The binder covers a patch formed by the end of a helix, the proline-containing loop that follows it, and the neighboring strands. The patch belongs to a FeoC-type helix-turn-helix domain protein from Prosthecochloris, annotated as a transcriptional regulator.

Target sequence: MTLSDIKQHLSANGPATMSGLCTTFKTTKDTIEPLLEQWIRKGRITQLQQEEHTCNSAGSCSCCNDHKEMKTWYAWRGNA

Starting design, an 84-residue minibinder: SEAAIRAKLNELRRLANQLRNIIQNGGLRSASARREFARILEKAERIIKELRAGRYRSAEFEELAEKIKVYKKLFKEDARAASS

In silico complex, binder last:
């Protein structure tokens, strides 16, 4: 499993989450995360957080039962 | 109506593929690539609004809509970097 495998996947298939990558490569976060970090450091992969509706104030918002999970996406940027 | 929904979903899928191809072929480095990317995003968002107004729901549609939001965020991040 190499840096090229992650590049090829994101380039060919578009943005993915960490769990999606783990499922695709049949491996764990511990194996994938260092490879992503190398691409992110080079500016070729961008980490994007998708925030759903959330209540940020002191928890007084009764319409939000719980803080929504932030989804982290990894997207190929190509040549930055 | 059902055929219209299927046609919109097919077009949304095609637009998402076009966005991916632009990233794959050199990213958002040229002004023409950025203009094309923005044009495709606008079309995709219009289709998403139409499907949501009709209360269409499916796992495929939601996945595509999420990907379009990610591409839009990528475009905004690129535009911010270019201006600073």
């Amino acid at each position: 499993m190499t840096l090229s495998d992650i590049k090829q996947h994101l380039s060919a298939n578009g943005p993915a989450t960490m769990s999606g990558l783990c499922t695709t490569f049949k491996t764990t976060k511990d194996t994938i995360e260092p490879l992503l970090e190398q691409w992110i450091r080079k500016g070729r992969i961008t980490q994007l957080q998708q925030e759903e509706h959330t209540c940020n104030s002191a928890g007084s918002c009764s319409c939000c039962n719980d803080h929504k999970e932030m989804k982290t996406w990894y997207a190929w940027r190509g040549n930055a | 109506s059902e055929a219209a929904i299927r046609a919109k979903l097919n077009e949304l899928r095609r637009l998402a593929n076009q966005l991916r191809n632009i990233i794959q072929n050199g990213g958002l480095r040229s002004a023409s690539a950025r203009r094309e990317f923005a044009r495709i995003l606008e079309k995709a968002e219009r289709i998403i609004k139409e499907l949501r107004a009709g209360r269409y729901r499916s796992a495929e549609f939601e996945e595509l809509a999420e990907k379009i939001k990610v591409y839009k965020k990528l475009f905004k991040e690129d535009a911010r970097a270019a201006s600073s």

The binder's first helix lies against target residues Ser11 to Asn13, while its third runs across the target's Pro15, Leu48, Trp73 and Arg77. Every structure and binding outcome here is computed, and none was measured. Each trial makes substitutions in the current lead, the best binder so far, and is compared with it.

## Trial 1: position 71

Is Tyr71 to Ile likely to strengthen binding?

Result: Yes, the prediction improves, and the variant becomes the current lead. Both side chains pack from the binder's third helix against target Pro15, so the compact, nonpolar isoleucine may simply fit the proline ring better. Binder Arg20 also shifts, trading packing on target Ser11 and Asn13 for packing on Gly14 and a hydrogen bond to the Ser11 backbone.

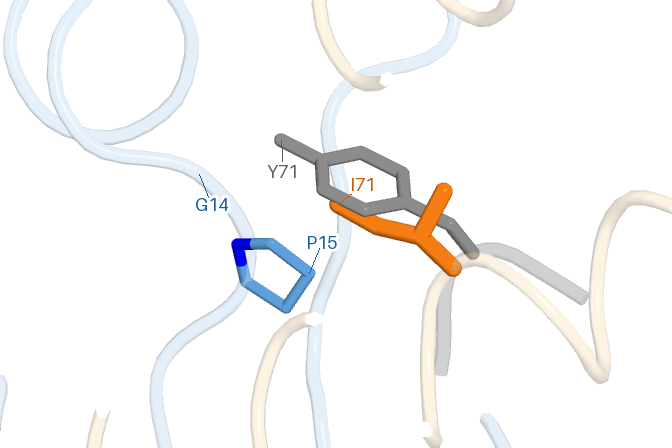
Tyr71 to Ile beside target Gly14 and Pro15, with the old side chain gray, the new one orange and target residues blue. Only one of the repeated predictions is pictured each time, with dashes for its possible hydrogen bonds; the text counts only contacts that most of the models share.

## Trial 2: positions 20 and 73

Does a variant with Arg20 to Trp and Lys73 to Arg outperform the current lead?

Result: It does in the prediction, and both substitutions are kept. On the first helix, Arg20 touched target Ala12 and Gly14. Trp20 spreads over Gly14, Pro15 and Trp76 and hydrogen bonds to the Leu10 and Ser11 backbone, a plausible fit for a broad ring with a donor NH. On the third helix, binder Arg73 gives up packing on target Leu48, keeps the bond to the Gln49 backbone and adds one to Gln50. Either substitution could account for the gain.

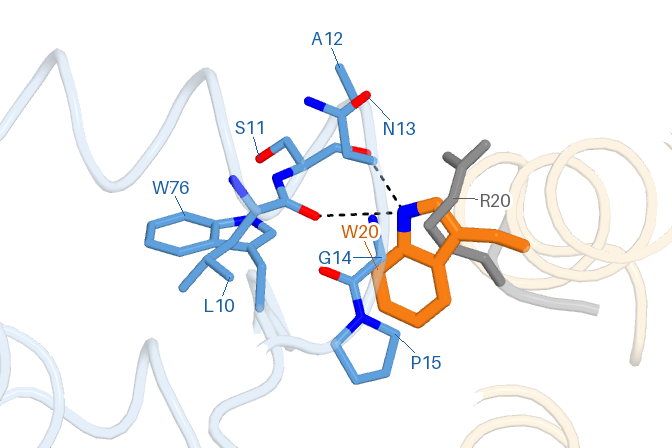
Arg20 to Trp, with target Leu10 through Pro15 and Trp76.

## Trial 3: position 69

Can Lys69 to Gly be made without losing binding?

Result: Yes, binding is expected to hold steady, and the current lead stays. This third-helix position only grazes target Gln50 with either residue, so the lysine seems to contribute little at this stage.

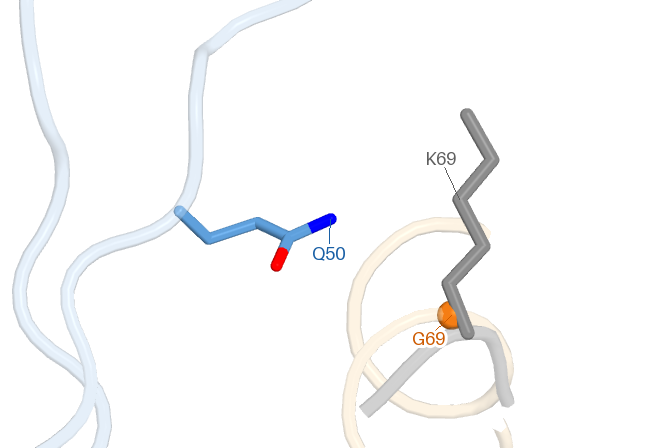
Lys69 to Gly near target Gln50.

## Trial 4: positions 57, 63 and 66

After Arg57 to His, Glu63 to Asp and Glu66 to Asp, does the binder bind more or less avidly?

Result: Apparently neither; modelled binding is unchanged, and none is kept. Loop position 57 has no lasting target contact either way. Both aspartates, on the third helix, form salt bridges with target Lys71. Like the glutamate before it, however, Asp66 packs on target Gln50 and Trp73 with its negative charge near Glu52. New salt bridges do not guarantee a gain.

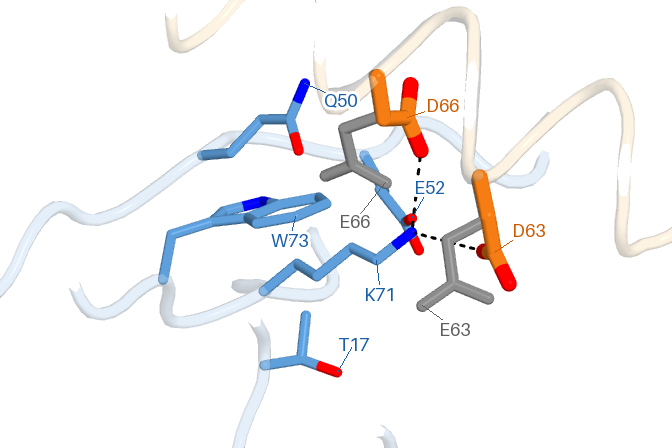
Glu63 to Asp and Glu66 to Asp, with target Thr17, Gln50, Glu52, Lys71 and Trp73.

## Trial 5: position 66

Does the Glu66 to Gly variant bind more tightly than the current lead?

Result: Yes, it is predicted to, and it takes the lead. Glycine gives up the packing on target Gln50 and Trp73 but removes the like charge beside Glu52. Binder Glu63 now hydrogen bonds to the side chain and backbone of target Thr17, and Trp20 gains packing on target Asn13. Less repulsion and more room for the helix to settle may both help.

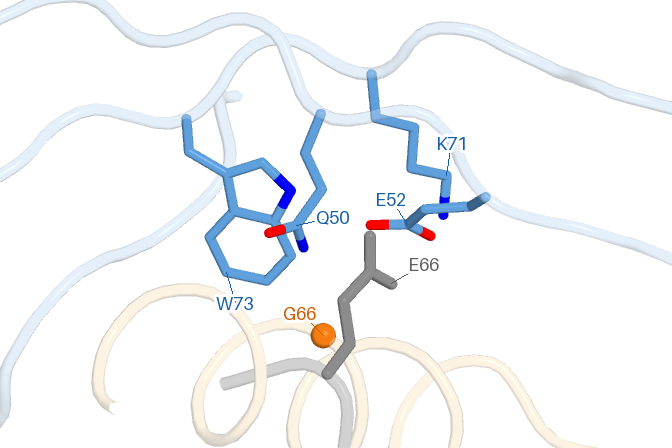
Glu66 to Gly, with target Gln50, Glu52, Lys71 and Trp73.

## Trial 6: positions 24 and 67

Are Gln24 to Asn and Lys67 to Arg likely to strengthen binding?

Result: No, the pair is predicted to be neutral and is not kept. Position 24, on the first helix, only brushes target Ser11 and Trp76 either way. On the third helix, Arg67 packs on target Pro15 and Trp73 as lysine did, while its hydrogen bond moves from the Asn13 backbone to that of Pro15. This looks like an even exchange.

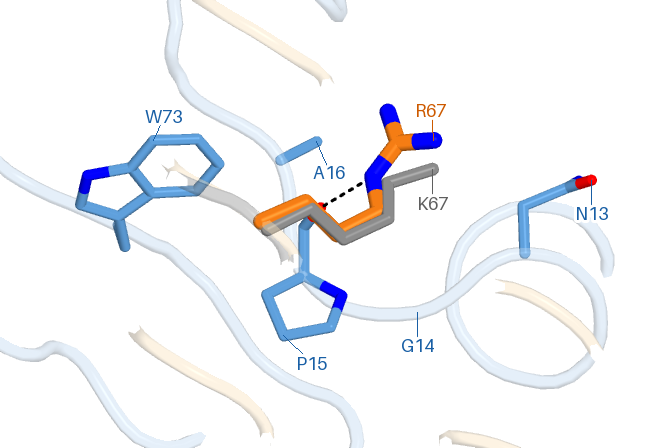
Lys67 to Arg, with target Asn13 through Ala16 and Trp73.

## Trial 7: position 71

Is it fair to say that Ile71 to Phe outperforms the current lead?

Result: No, it is predicted to underperform by a wide margin, so Ile71 stays. Phenylalanine still packs on target Pro15, but binder Trp20 loses its bond to the target Leu10 backbone, Lys67 leaves Pro15, and Asp78 loses its salt bridge with target Arg77. With tyrosine also trailing isoleucine, an aromatic ring here seems too bulky to let the rest of the interface seat well.

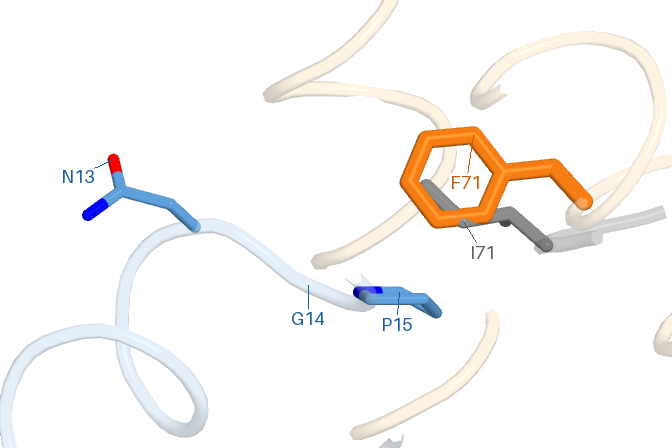
Ile71 to Phe, with target Asn13, Gly14 and Pro15.

## Trial 8: position 66

Can Gly66 to Gln be made without losing binding?

Result: No, computed binding drops, and Gly66 stays. Glutamine packs on target Trp73, but the bonds from binder Glu63 to target Thr17 vanish, as does the packing of Trp20 on target Asn13. Since glutamine is uncharged, glycine's advantage probably comes at least partly from its small size.

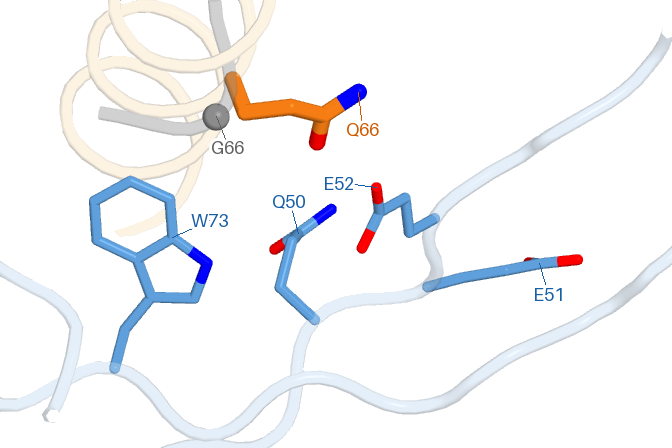
Gly66 to Gln, with target Gln50, Glu51, Glu52 and Trp73.

## Trial 9: positions 43, 54 and 67

After Lys43 to Arg, Gly54 to Ser and Lys67 to Arg, is binding more or less avid?

Result: Neither, according to the prediction, so the current lead stands. Positions 43 and 54, on the second helix, make no sustained target contact before or after. Arg67 again moves its hydrogen bond to the target Pro15 backbone and this time also packs on Gly14, with no evident benefit.

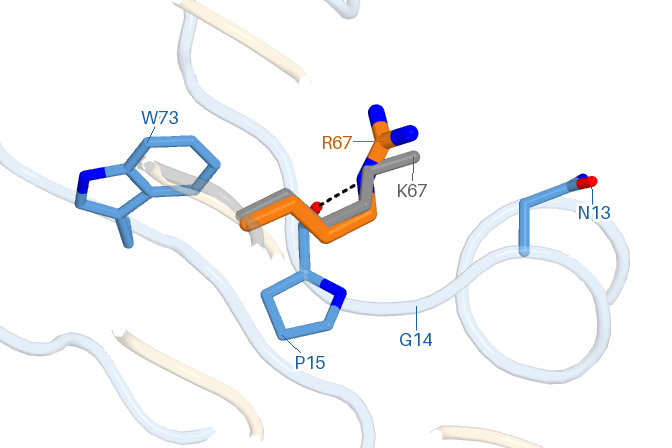
Lys67 to Arg, with target Asn13, Gly14, Pro15 and Trp73.

## Trial 10: position 17

Does the Asn17 to Ser variant bind more tightly than the current lead?

Result: No, predicted binding is essentially unchanged, and Asn17 stays. The asparagine only skims target Ala12 and Asn13 from the first helix. The shorter serine loses even that, apparently at no cost.

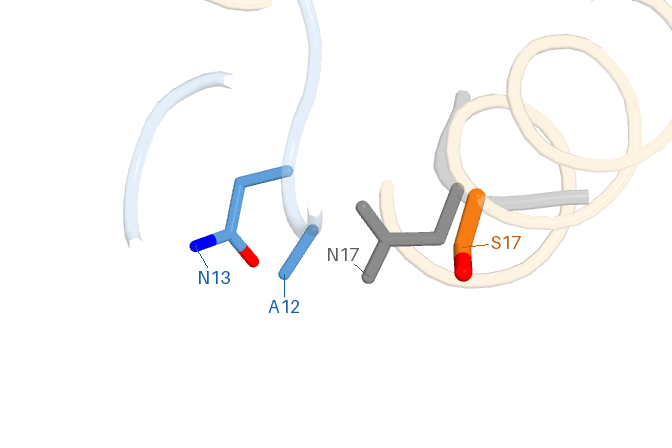
Asn17 to Ser near target Ala12 and Asn13.

## Trial 11: positions 23, 24 and 67

Are Ile23 to Leu, Gln24 to Thr and Lys67 to Arg likely to strengthen binding?

Result: Yes, the prediction improves, and all three enter the current lead. Leu23, on the first helix, grazes target Arg77 as isoleucine did, and Thr24 loses the faint contact with target Ser11 and Trp76. Arg67 bonds to the target Pro15 backbone, just as in two neutral trials. These contacts do not explain the gain, and no single substitution can be credited.

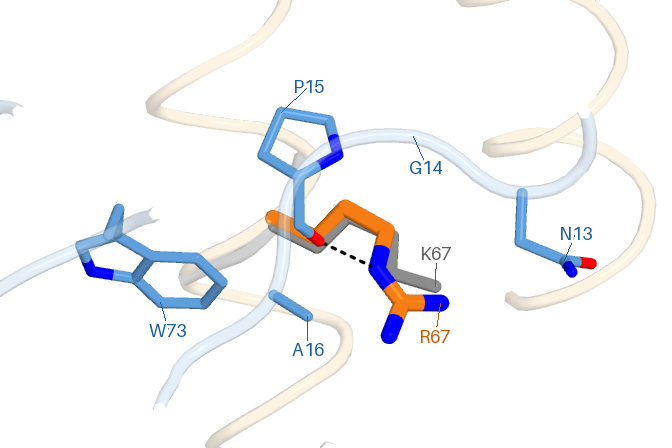
Lys67 to Arg, with target Asn13 through Ala16 and Trp73.

## Trial 12: position 67

Does the Arg67 to Tyr variant outperform the current lead?

Result: No, it underperforms in the prediction, and Arg67 stays. Tyrosine packs more widely, adding target Asn13 and Gly14 to Pro15 and Trp73, and bonds to the Asn13 backbone instead of Pro15. Binder Glu63, however, loses its hydrogen bonds and packing with target Thr17. The rigid ring may disturb that pairing where flexible lysine and arginine allow it.

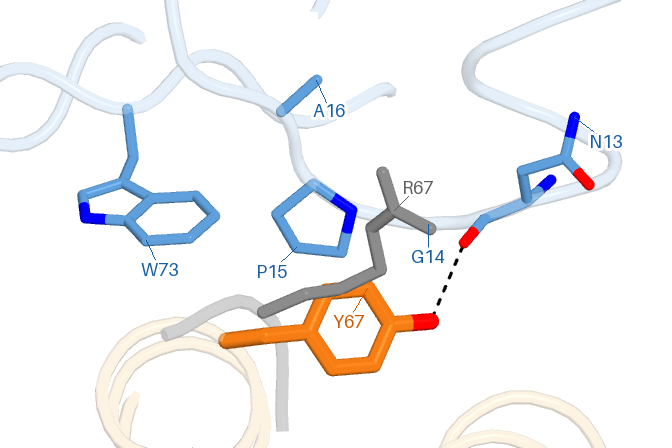
Arg67 to Tyr, with target Asn13 through Ala16 and Trp73.

## Trial 13: position 74

Can Leu74 to Arg be made without losing binding?

Result: No, binding is expected to fall sharply, so Leu74 stays. From the third helix, leucine packs on target Leu48 and Arg77, whereas arginine finds no stable contact. Binder Lys69 also loses the packing on target Gln50 and the bond to the Glu51 backbone that it makes in the current lead. A positive charge probably suits neither the nonpolar Leu48 nor the positive Arg77.

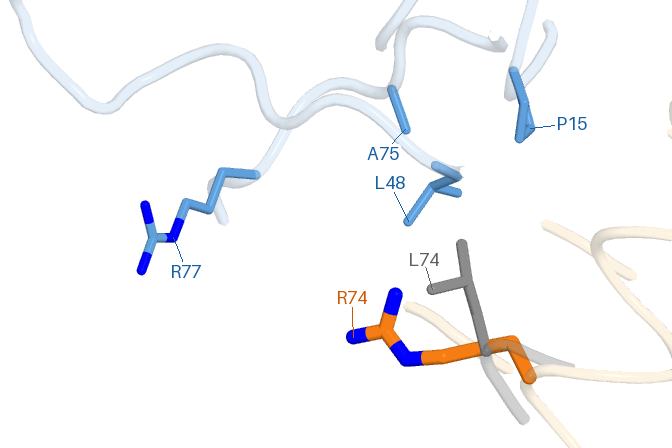
Leu74 to Arg, with target Pro15, Leu48, Ala75 and Arg77.

## Trial 14: positions 70, 73 and 74

After Val70 to Ile, Arg73 to Lys and Leu74 to Ile, does the binder bind more or less avidly?

Result: Less avidly, the prediction suggests, and none is kept. Each of these third-helix substitutions sheds a contact: Ile70 no longer packs on target Gln50, Lys73 lacks the hydrogen bond to Gln50, and Ile74 keeps target Leu48 but loses Arg77. Binder Lys69 again loses its hold on the strand. Conservative changes can evidently matter, though their individual costs cannot be separated here.

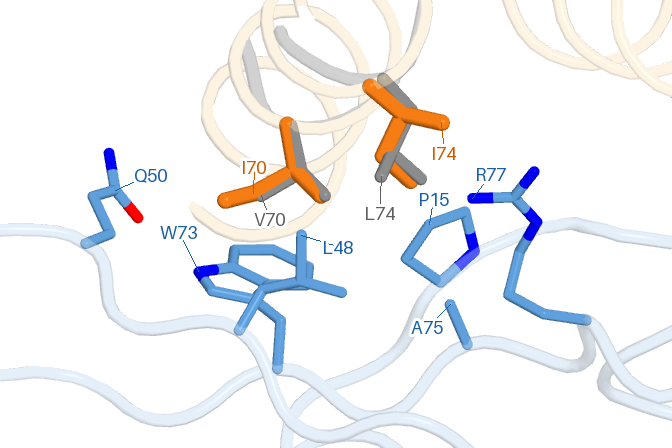
Val70 to Ile and Leu74 to Ile, with target Pro15, Leu48, Gln50, Trp73, Ala75 and Arg77.

## Trial 15: position 20

Does the Trp20 to Tyr variant bind more tightly than the current lead?

Result: No, modelled binding is weaker, and Trp20 stays. Tyrosine still covers target Gly14 and Pro15, but packs on Ser11 instead of Asn13 and bonds to the backbone of Trp76 instead of Ser11. Tryptophan's larger ring and the placement of its NH may match this helix end better.

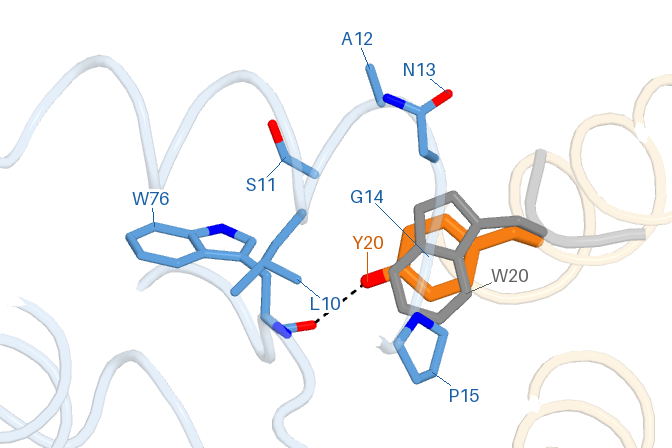
Trp20 to Tyr, with target Leu10 through Pro15 and Trp76.

## Trial 16: position 57

Is Arg57 to Asn likely to strengthen binding?

Result: No, it is predicted to be neutral and is not kept. The arginine sits in a binder loop with only a glancing contact to target Cys55, and asparagine has no persistent contact. The position appears peripheral.

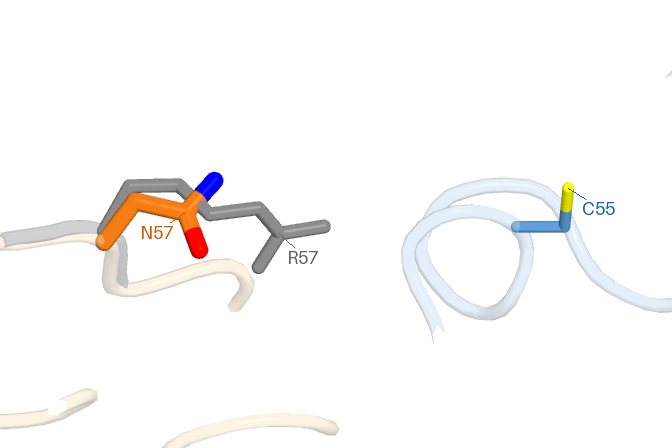
Arg57 to Asn near target Cys55.

## Trial 17: position 70

Is it fair to say that Val70 to His outperforms the current lead?

Result: No, predicted binding is much weaker, and Val70 stays. Valine nestles among target Pro15, Gln50 and Trp73. Histidine touches these and Leu48 too, but binder Arg67 loses target Trp73, and Lys69 loses target Gln50 and Glu51. The larger, polar ring probably crowds the site and displaces its neighbors.

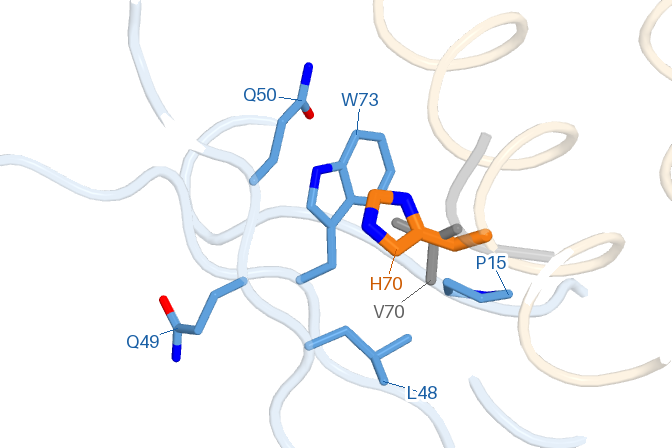
Val70 to His, with target Pro15, Leu48, Gln49, Gln50 and Trp73.

## The final design

The best design overall comes from trial 11: SEAAIRAKLNELRRLANQLWNILTNGGLRSASARREFARILEKAERIIKELRAGRYRSAEFEELAGRIKVIKRLFKEDARAASS

It carries Arg20 to Trp, Ile23 to Leu, Gln24 to Thr, Glu66 to Gly, Lys67 to Arg, Tyr71 to Ile and Lys73 to Arg. It is predicted to bind far better than the starting design, with a confidently modelled interface.

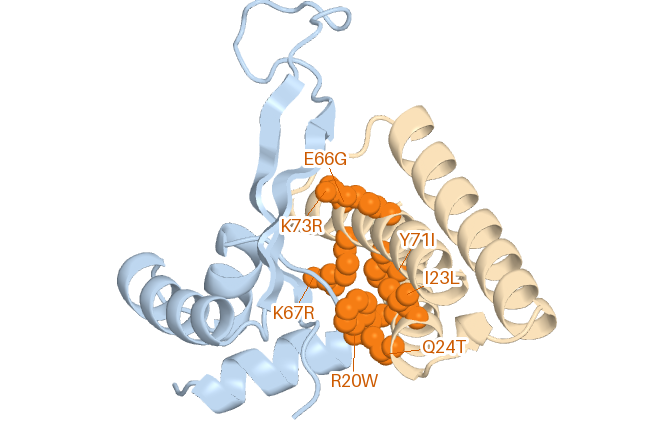
The final complex, with the target pale blue, the binder pale orange and side chains that differ from the start as orange spheres.

## What this target wants

The predictions favor a close, nonpolar fit from the binder's third helix: Val70 among target Pro15, Gln50 and Trp73, Ile71 on Pro15, and Leu74 against Leu48 and Arg77. On the first helix, they favor tryptophan at position 20, covering target Asn13 to Pro15 and bonding to the Ser11 backbone.

Polar contacts surround this core in the final model. Binder Glu63 pairs with target Thr17, Lys69 and Arg73 hold the strand from Gln49 to Glu51, and Asp78 forms a salt bridge with target Arg77. Position 66 does best as glycine, and position 67 accepts a long, flexible, basic side chain. Positions 17, 43, 54 and 57 seem to matter little.

The predictions disfavor aromatic rings at 67, 70 and 71, a positive charge at 74, and a long side chain at 66, even an uncharged one. Extra contacts at one position tend not to pay when neighboring residues lose theirs.